Interviewer: What is the starting design, and how does it sit? It is an antibody Fv against a peptidase A2 domain-containing protein from the Patescibacteria group.

Target sequence: MKFPYLKQPNLLNPQQPWISRPIIPIRISHKNNSLNISALIDSGADFCLFHSEIGRRLDIEIEKGKTLKFFGIEGSPINAHLHLVKIQVIDIDHSVTIPIAFTESPGVVAILGQLGFFDNFRIKFEKDRNIIEVTPVKRK

Starting design: VH: QVQLVQSGAEVKKPGASVKVSCKASGYGFSNMIIHWVRQAPGQRPEWMGWILLANGATKYSQKFQDRVNLTRDTSASTVFMELINLRFEDTAIYYCIRPFAENPWGQGTLVTVSS VL: EIVLTQSPLSLPVTLGQPASISCRSSQDVDEDDPFNTFNWFQQRPGQSPRRLIYKISNRDSGVPDRFSGSGSGTDFTLRISRVEAEDIGVYYCMQTTWSGVTFGQGTRLEIK

Backbone model:
Amino acid sequence: MKFPYLKQPNLLNPQQPWISRPIIPIRISHKNNSLNISALIDSGADFCLFHSEIGRRLDIEIEKGKTLKFFGIEGSPINAHLHLVKIQVIDIDHSVTIPIAFTESPGVVAILGQLGFFDNFRIKFEKDRNIIEVTPVKRK
Amino acid sequence: QVQLVQSGAEVKKPGASVKVSCKASGYGFSNMIIHWVRQAPGQRPEWMGWILLANGATKYSQKFQDRVNLTRDTSASTVFMELINLRFEDTAIYYCIRPFAENPWGQGTLVTVSS
Amino acid sequence: EIVLTQSPLSLPVTLGQPASISCRSSQDVDEDDPFNTFNWFQQRPGQSPRRLIYKISNRDSGVPDRFSGSGSGTDFTLRISRVEAEDIGVYYCMQTTWSGVTFGQGTRLEIK
């Protein structure tokens, strides 16, 4: 399945007012709840990290997930809570259950990383053609 | 596909310090965890710690926590491993690693401690 | 602290024959924790380690199908169905957790 890159305003560099990001539409589900969101495909991310508000909208009890504890530069604790969540890339008839860490950290929305997402999908980035190709992979 | 490229070999005297860099070249760096591992000649690799590139969060091995400092430069997509008060047994190849990535290991940096 | 124990530490093998390497963890590998992964690495002489198997049984891209991984709980096995000359090197089991990484002692594979 092929998706275009999503153009976003580049507020950090006015000489380049737009930036194209590999953001794709996904359906995320938990029990009887589902939500369609846009998620960033990030090969430099080692795990999937979403804002906790997405999890709360799915009625996920965030704090009951395994706690991933880490500290920011100034020693402030930053926690994430790990949950297994079902996702479907929109227009691909293939659902997978992947680990997603949920965090209250501002600036995090929805990042798809190596653990979970890249384990289940082959991604071809063709930025010069404005194409992201997403293909489910068969795992044992 | 992110590639890990490390700084070149170092020769140091006992009591000095060394700072090895690991640059992540490629796409996407906000949620990257870089581990550091060393391998002395003829020995198994041993884990030293990790750093989260996005916010600088760290975890250290108990063995190295008093002598190792992991830092990052997000604008350059680079992490640094500093080891202080070097001893002869610190002679090893130092690797940066992304354990969950398909190509996990950097190319390695030989650090030689000799008088 | 997790300790990984490999057996054997030295494994001479005739070309074309199978080889089998065992690794035992001091603690159960919790497969329900996605950060708790059990892996196998190959290190050829003078080279960086190369991942062969991740998450117990998944072969990495470009790894020949003669390599397979299996196991559960505390006991894990790397199997080479037919040893080739290029397989000479040291094989490590490795366990990753959120708290860190642990390696086995290594198994030196040699051709008789």

Designer: Structures and binding changes alike are computer predictions, not lab measurements. Numbering is sequential along each chain. HC and LC mark the antibody's heavy and light chains, and unmarked residues are the target's.

The first HC binding loop makes backbone hydrogen bonds with Gly44 and Asp46, and HC Arg98 forms a salt bridge with Asp46. LC Phe35 and LC Trp98 cover a hydrophobic patch around Phe47 and Leu68, while LC Asp33 pairs with Lys66 and LC Lys55 with Asp119.

Interviewer: What do HC Leu52Phe and HC Ala54Pro do?

Designer: The leucine rests on Phe70, and the alanine has no lasting contact. The modelled interaction gets stronger, so both mutations stay. The phenylalanine reaches Phe47, Phe70 and Ile78, while the proline grazes Ile78. A larger ring probably fills this hydrophobic patch better, though the mutations are not tested separately.

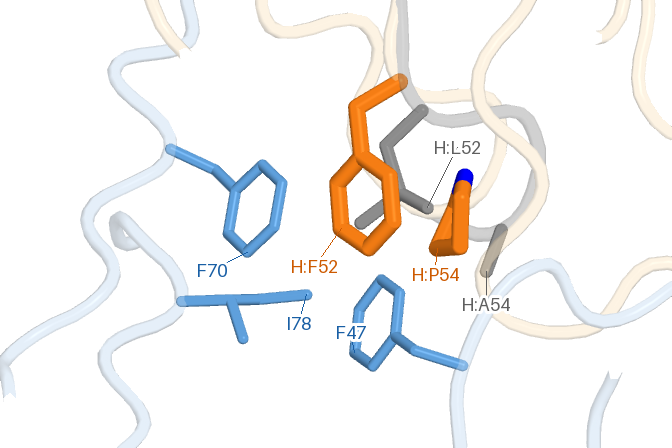
HC Leu52Phe and HC Ala54Pro beside Phe47, Phe70 and Ile78, with old side chains gray, new ones orange and target residues blue. Dashes in these pictures mark polar contacts in a single prediction; the text counts only contacts that most of the models share.

Interviewer: Building on that, what about HC Asn31Tyr with HC Phe52Pro?

Designer: The asparagine touches Ala45, Phe47 and Leu49, and the phenylalanine has the contacts just described. Predicted affinity decreases, and the pair is dropped. The tyrosine reaches Ile73, Val108 and Ile111, but the proline hardly meets Phe70. Losing the aromatic ring plausibly outweighs anything the tyrosine adds.

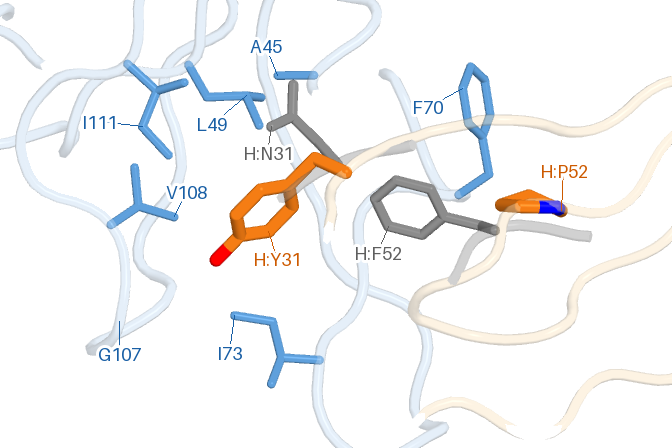
HC Asn31Tyr and HC Phe52Pro with target Leu49, Phe70, Val108 and Ile111.

Interviewer: And HC Phe52Ile with HC Arg98Lys?

Designer: The phenylalanine sits against Phe47, Phe70 and Ile78. The arginine pairs with Asp46 and hydrogen-bonds to the backbone of Ser43 and Gly44. This design is predicted to bind far more weakly. It cannot be placed reliably, so contacts offer no explanation. Lysine keeps the charge, but may be unable to reproduce arginine's spread of hydrogen bonds.

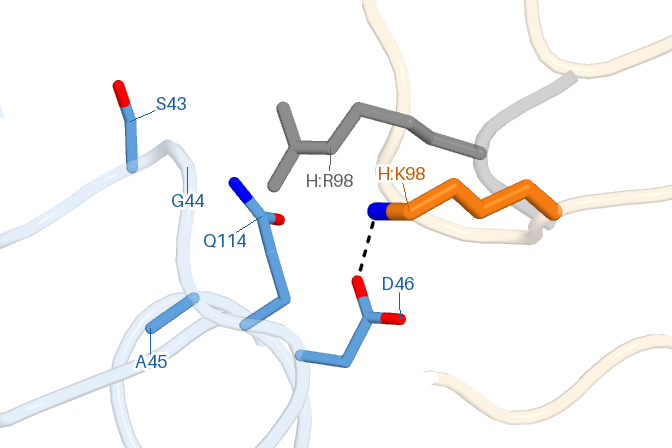
HC Arg98Lys with target Ser43, Gly44 and Asp46.

Interviewer: How do HC Phe52Ala and HC Ala57Gly fare?

Designer: Both original residues touch Phe70, and HC Ala57 also meets Phe71. The modelled interaction gets much weaker, and no dependable arrangement emerges. Both mutations remove nonpolar surface, and glycine may loosen the loop, but that is conjecture.

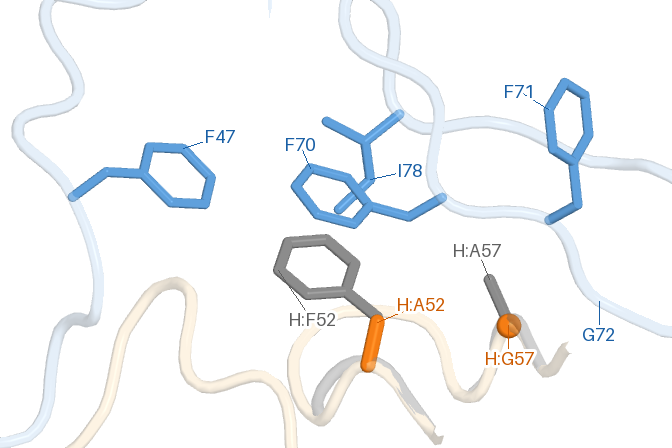
HC Phe52Ala and HC Ala57Gly with target Phe47, Phe70, Phe71 and Ile78.

Interviewer: What happens with HC Ser30Arg and HC Glu102Phe?

Designer: The serine hydrogen-bonds to Asp42 and touches Ile111, while the glutamate brushes Gln114. Predicted affinity decreases. The arginine forms a salt bridge with Asp42, and the phenylalanine's backbone bonds to Gln114. However, the arginine also approaches target Arg21, and repulsion may offset those gains.

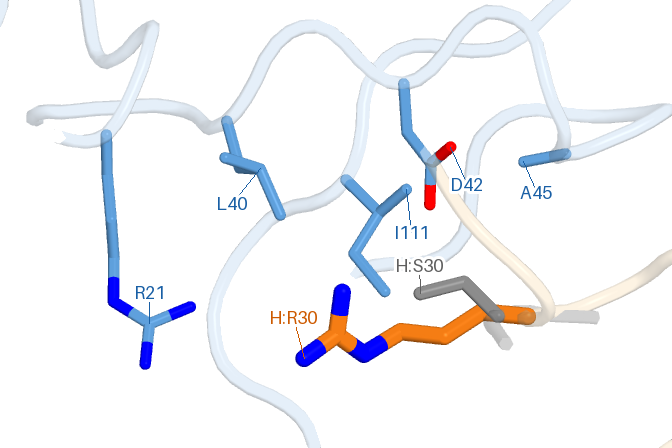
HC Ser30Arg with target Arg21, Asp42 and Ile111.

Interviewer: What about HC Tyr27Leu with HC Asn31Tyr?

Designer: In the best design so far, HC Tyr27 bonds to Tyr5 and touches Phe125, while HC Asn31 lies against Ala45, Phe47 and Leu49. The new design is predicted to bind more tightly, and both mutations are carried forward. The leucine settles on Gly44. HC Tyr31 keeps the backbone bond to Asp46 and contacts Leu49, Val108 and Ile111, a nonpolar surface that probably suits a large ring. This suggests the proline was the liability in the earlier pairing.

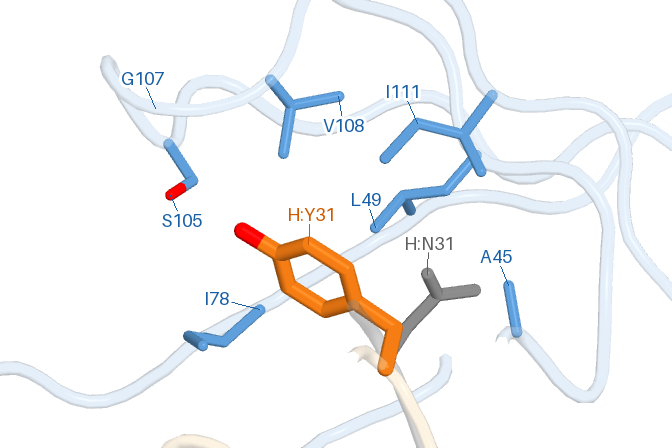
HC Asn31Tyr with target Leu49, Val108 and Ile111.

Interviewer: From there, what do HC Tyr31His and HC Gly56Pro do?

Designer: The tyrosine covers that nonpolar surface, and the glycine skims Gly72 and Ile73. Predicted affinity decreases sharply. Histidine retains Leu49 and Ile111 but misses Val108, and the proline makes only faint contacts. HC Ile33 also loses Phe70. A smaller, more polar ring or a distorted loop could be responsible.

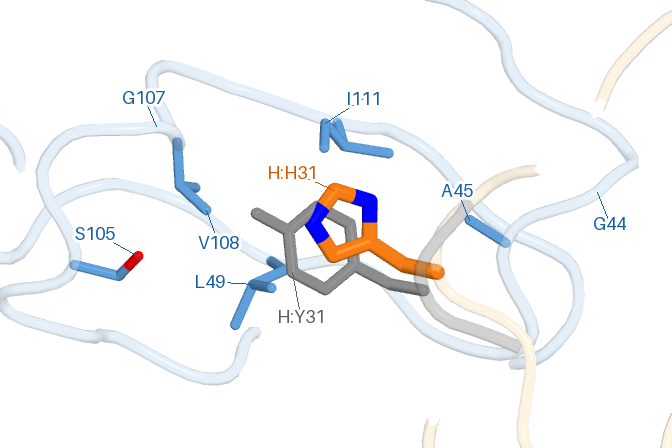
HC Tyr31His with target Ala45, Leu49, Val108 and Ile111.

Interviewer: And HC Ser30Glu with HC Ile33Arg?

Designer: The serine bonds to Asp42 and touches Gly44, and the isoleucine lies against Phe47 and Phe70. The modelled interaction gets far weaker. The glutamate loses the Asp42 bond, while the arginine keeps a backbone bond to Asp46 but loses both aromatic contacts. Charge probably suits that hydrophobic spot poorly, and Asp42 may repel the glutamate.

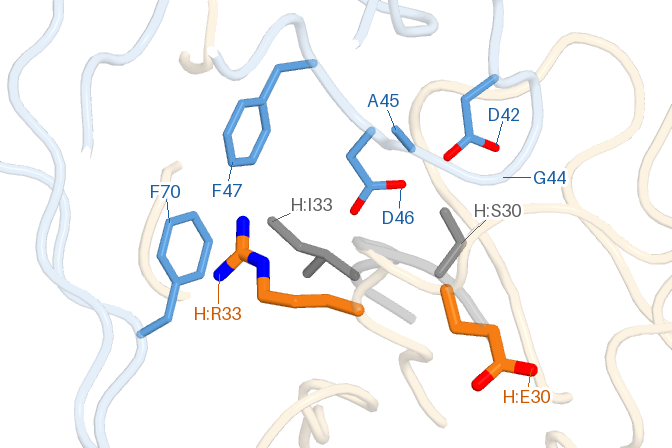
HC Ser30Glu and HC Ile33Arg with target Asp42, Gly44, Phe47 and Phe70.

Interviewer: What comes of HC Asn55Ile with LC Asn58Tyr?

Designer: HC Asn55 hydrogen-bonds to the backbone of Phe70, Ile73 and Glu74, whereas LC Asn58 only grazes Arg139. The design is predicted to bind much more weakly, and its placement is too uncertain to read contacts from. One possible cause is that isoleucine cannot make the side-chain bond to Phe70.

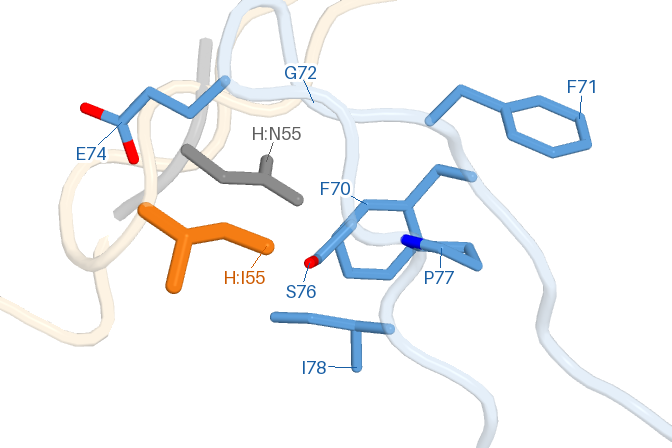
HC Asn55Ile with target Phe70, Gly72 and Glu74.

Interviewer: How about HC Leu27Ile and LC Phe35Lys?

Designer: The leucine touches Gly44, and the phenylalanine nestles among Phe47, Leu68, Leu82 and Leu115. Predicted affinity is essentially unchanged, and neither mutation is kept. Isoleucine still meets Gly44, but the lysine finds no stable partner. Shifted contacts at HC Asn55 and LC Trp98 might compensate, though the contacts do not really explain why losing the ring costs so little.

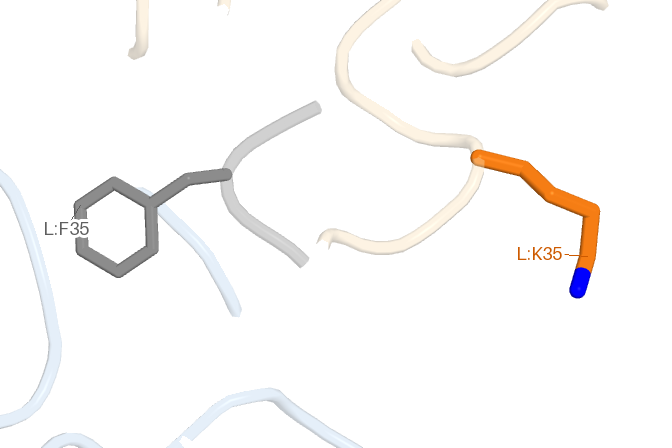
LC Phe35Lys, with the old binder laid onto the new pose and no target residue near enough to draw.

Interviewer: What do LC Trp98Glu and LC Val101Leu do?

Designer: The tryptophan rests on Leu68 and Phe70, and the valine has no persistent contact. Predicted affinity increases, making this the best design so far. The glutamate forms a salt bridge with Lys66, bonds to the backbone of Lys69 and touches Lys69 and Phe70. An acid plausibly suits this lysine-bearing edge. The leucine makes no regular contact, although it could help indirectly.

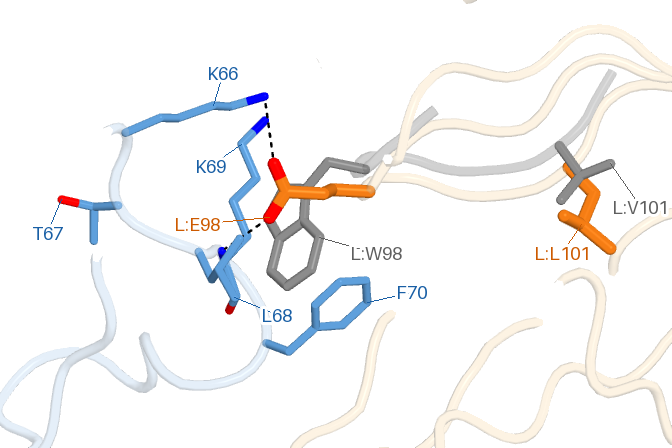
LC Trp98Glu and LC Val101Leu with target Lys66, Leu68, Lys69 and Phe70.

Interviewer: And HC Arg98Asn with HC Glu102Lys?

Designer: The arginine engages Ser43, Gly44 and Asp46, while the glutamate just reaches Gln114. The modelled interaction gets much weaker, leaving no trustworthy structure to inspect. Both designs that replace this arginine fare badly, which suggests it is an anchor, though each carries another mutation.

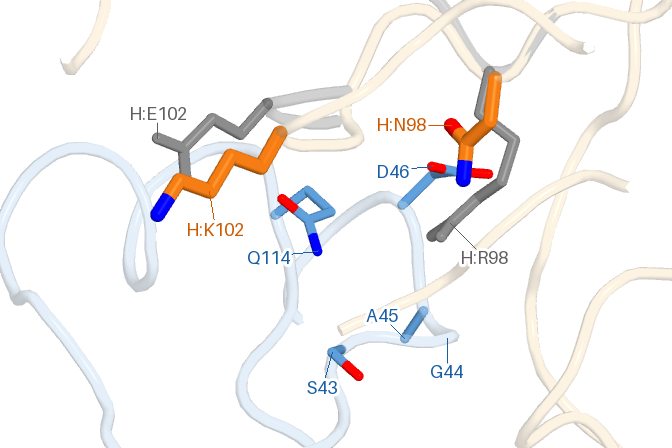
HC Arg98Asn and HC Glu102Lys, laid onto the earlier design's pose, with target Ser43, Gly44, Asp46 and Gln114.

Interviewer: What about LC Asp33Ser and LC Phe35Tyr?

Designer: The aspartate pairs with Lys66, and the phenylalanine contacts Phe47, Leu68, Phe70, Leu82 and Leu115. Predicted affinity decreases steeply. Lys66 gains LC Asp30 as a partner but loses both its earlier salt bridges, and the tyrosine misses Leu68 and Leu82. Since lysine was tolerated in place of this ring, the disturbed charge pairing may matter more, though the hydroxyl could also fit poorly.

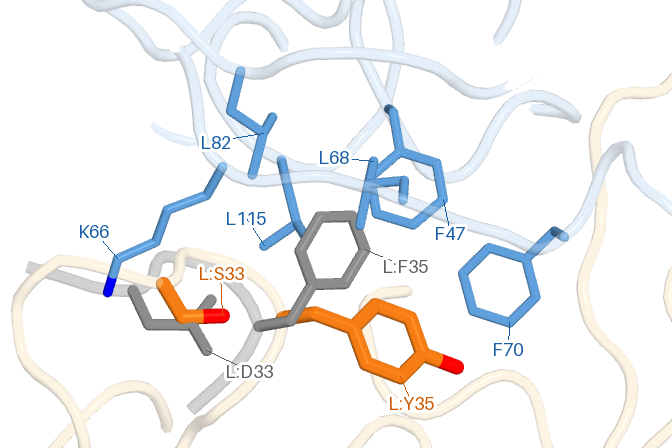
LC Asp33Ser and LC Phe35Tyr with target Phe47, Lys66, Leu68 and Leu82.

Interviewer: How do HC Phe52Tyr and HC Asn55Glu turn out?

Designer: The phenylalanine now touches Phe47, Phe70 and Phe71, and the asparagine bonds to the backbone of Phe70. This design is predicted to bind far more weakly. The tyrosine loses Phe71, which the glutamate touches instead, and the bond to Phe70 disappears. Glutamate's side chain cannot donate that bond, and a hydroxyl may be unwelcome among the rings.

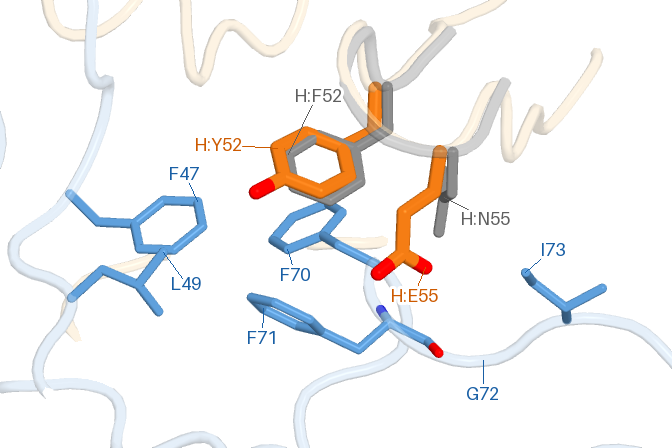
HC Phe52Tyr and HC Asn55Glu with target Phe47, Phe70 and Phe71.

Interviewer: And HC Tyr31Gln with HC Phe100Gln?

Designer: The tyrosine covers Ala45, Leu49, Val108 and Ile111, and the phenylalanine leans on Leu115. There is a large decrease in predicted affinity. HC Gln31 picks up Phe47 but loses Val108 and Ile111, while HC Gln100 only skims the target. Reduced hydrophobic contact at either site is a likely cause.

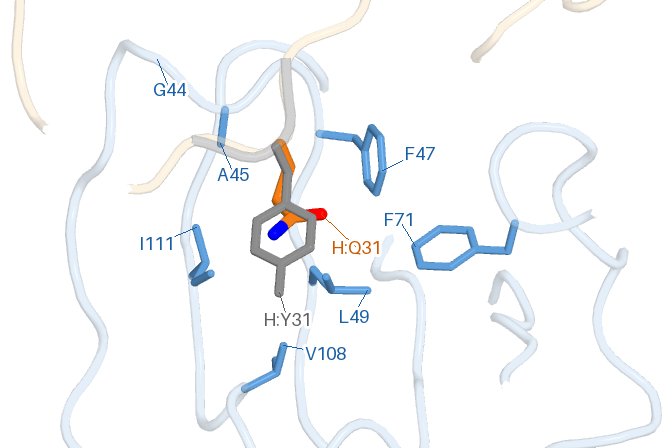
HC Tyr31Gln with target Phe47, Leu49, Val108 and Ile111.

Interviewer: What happens with LC Tyr54Trp and LC Ser99Lys?

Designer: The tyrosine, a framework residue, lightly touches Asp119, and the serine brushes Lys69. The modelled interaction gets weaker. Tryptophan makes fuller contact with Asp119, while the lysine has no steady partner. The contacts give no clear cause, though positive charge near Lys69 may be unfavorable.

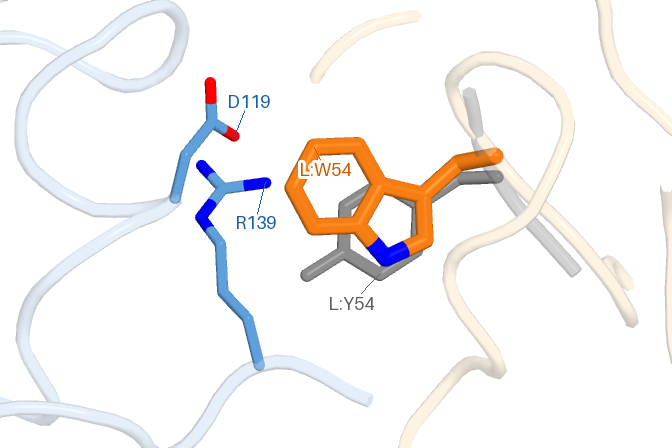
LC Tyr54Trp with target Asp119 and Arg139.

Interviewer: Which design is best overall?

Designer: The one combining HC Tyr27Leu, HC Asn31Tyr, HC Leu52Phe, HC Ala54Pro, LC Trp98Glu and LC Val101Leu. It is predicted to bind far more tightly than the start, with a confidently modelled interface.

Final design: VH: QVQLVQSGAEVKKPGASVKVSCKASGLGFSYMIIHWVRQAPGQRPEWMGWIFLPNGATKYSQKFQDRVNLTRDTSASTVFMELINLRFEDTAIYYCIRPFAENPWGQGTLVTVSS VL: EIVLTQSPLSLPVTLGQPASISCRSSQDVDEDDPFNTFNWFQQRPGQSPRRLIYKISNRDSGVPDRFSGSGSGTDFTLRISRVEAEDIGVYYCMQTTESGLTFGQGTRLEIK

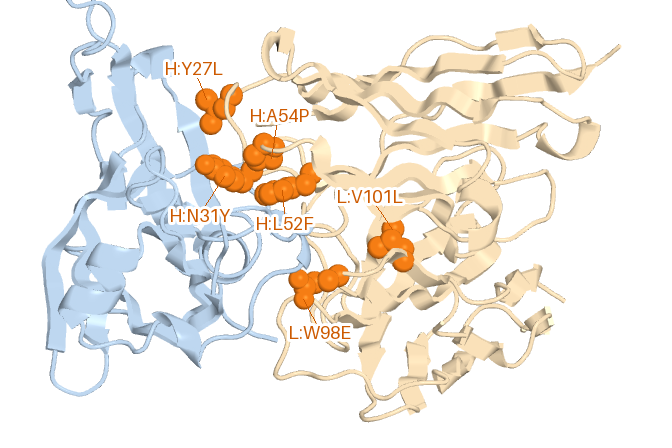
The whole final complex, with the target pale blue, the binder pale orange and side chains that differ from the start as orange spheres.

Interviewer: So what does this target want from a binder?

Designer: The predictions favor a polar anchor flanked by hydrophobic contacts. The anchor is HC Arg98 on Ser43, Gly44 and Asp46, supported by backbone bonds from the first HC loop. Around it, they favor a large ring, HC Tyr31, against Leu49, Val108 and Ile111, and nonpolar HC Ile33 and HC Phe52 against Phe47 and Phe70. HC Phe100 covers Leu115, and HC Asn55 donates a hydrogen bond to the backbone of Phe70. Acidic LC Asp33 and LC Glu98 complement Lys66. LC Phe35 contacts the target broadly but appears less essential.

The predictions argue against replacing the anchoring arginine, shrinking the HC rings or making them more polar, and putting charges in place of HC Ser30 or HC Ile33. Because the mutations come in pairs, each preference at a single position remains an inference.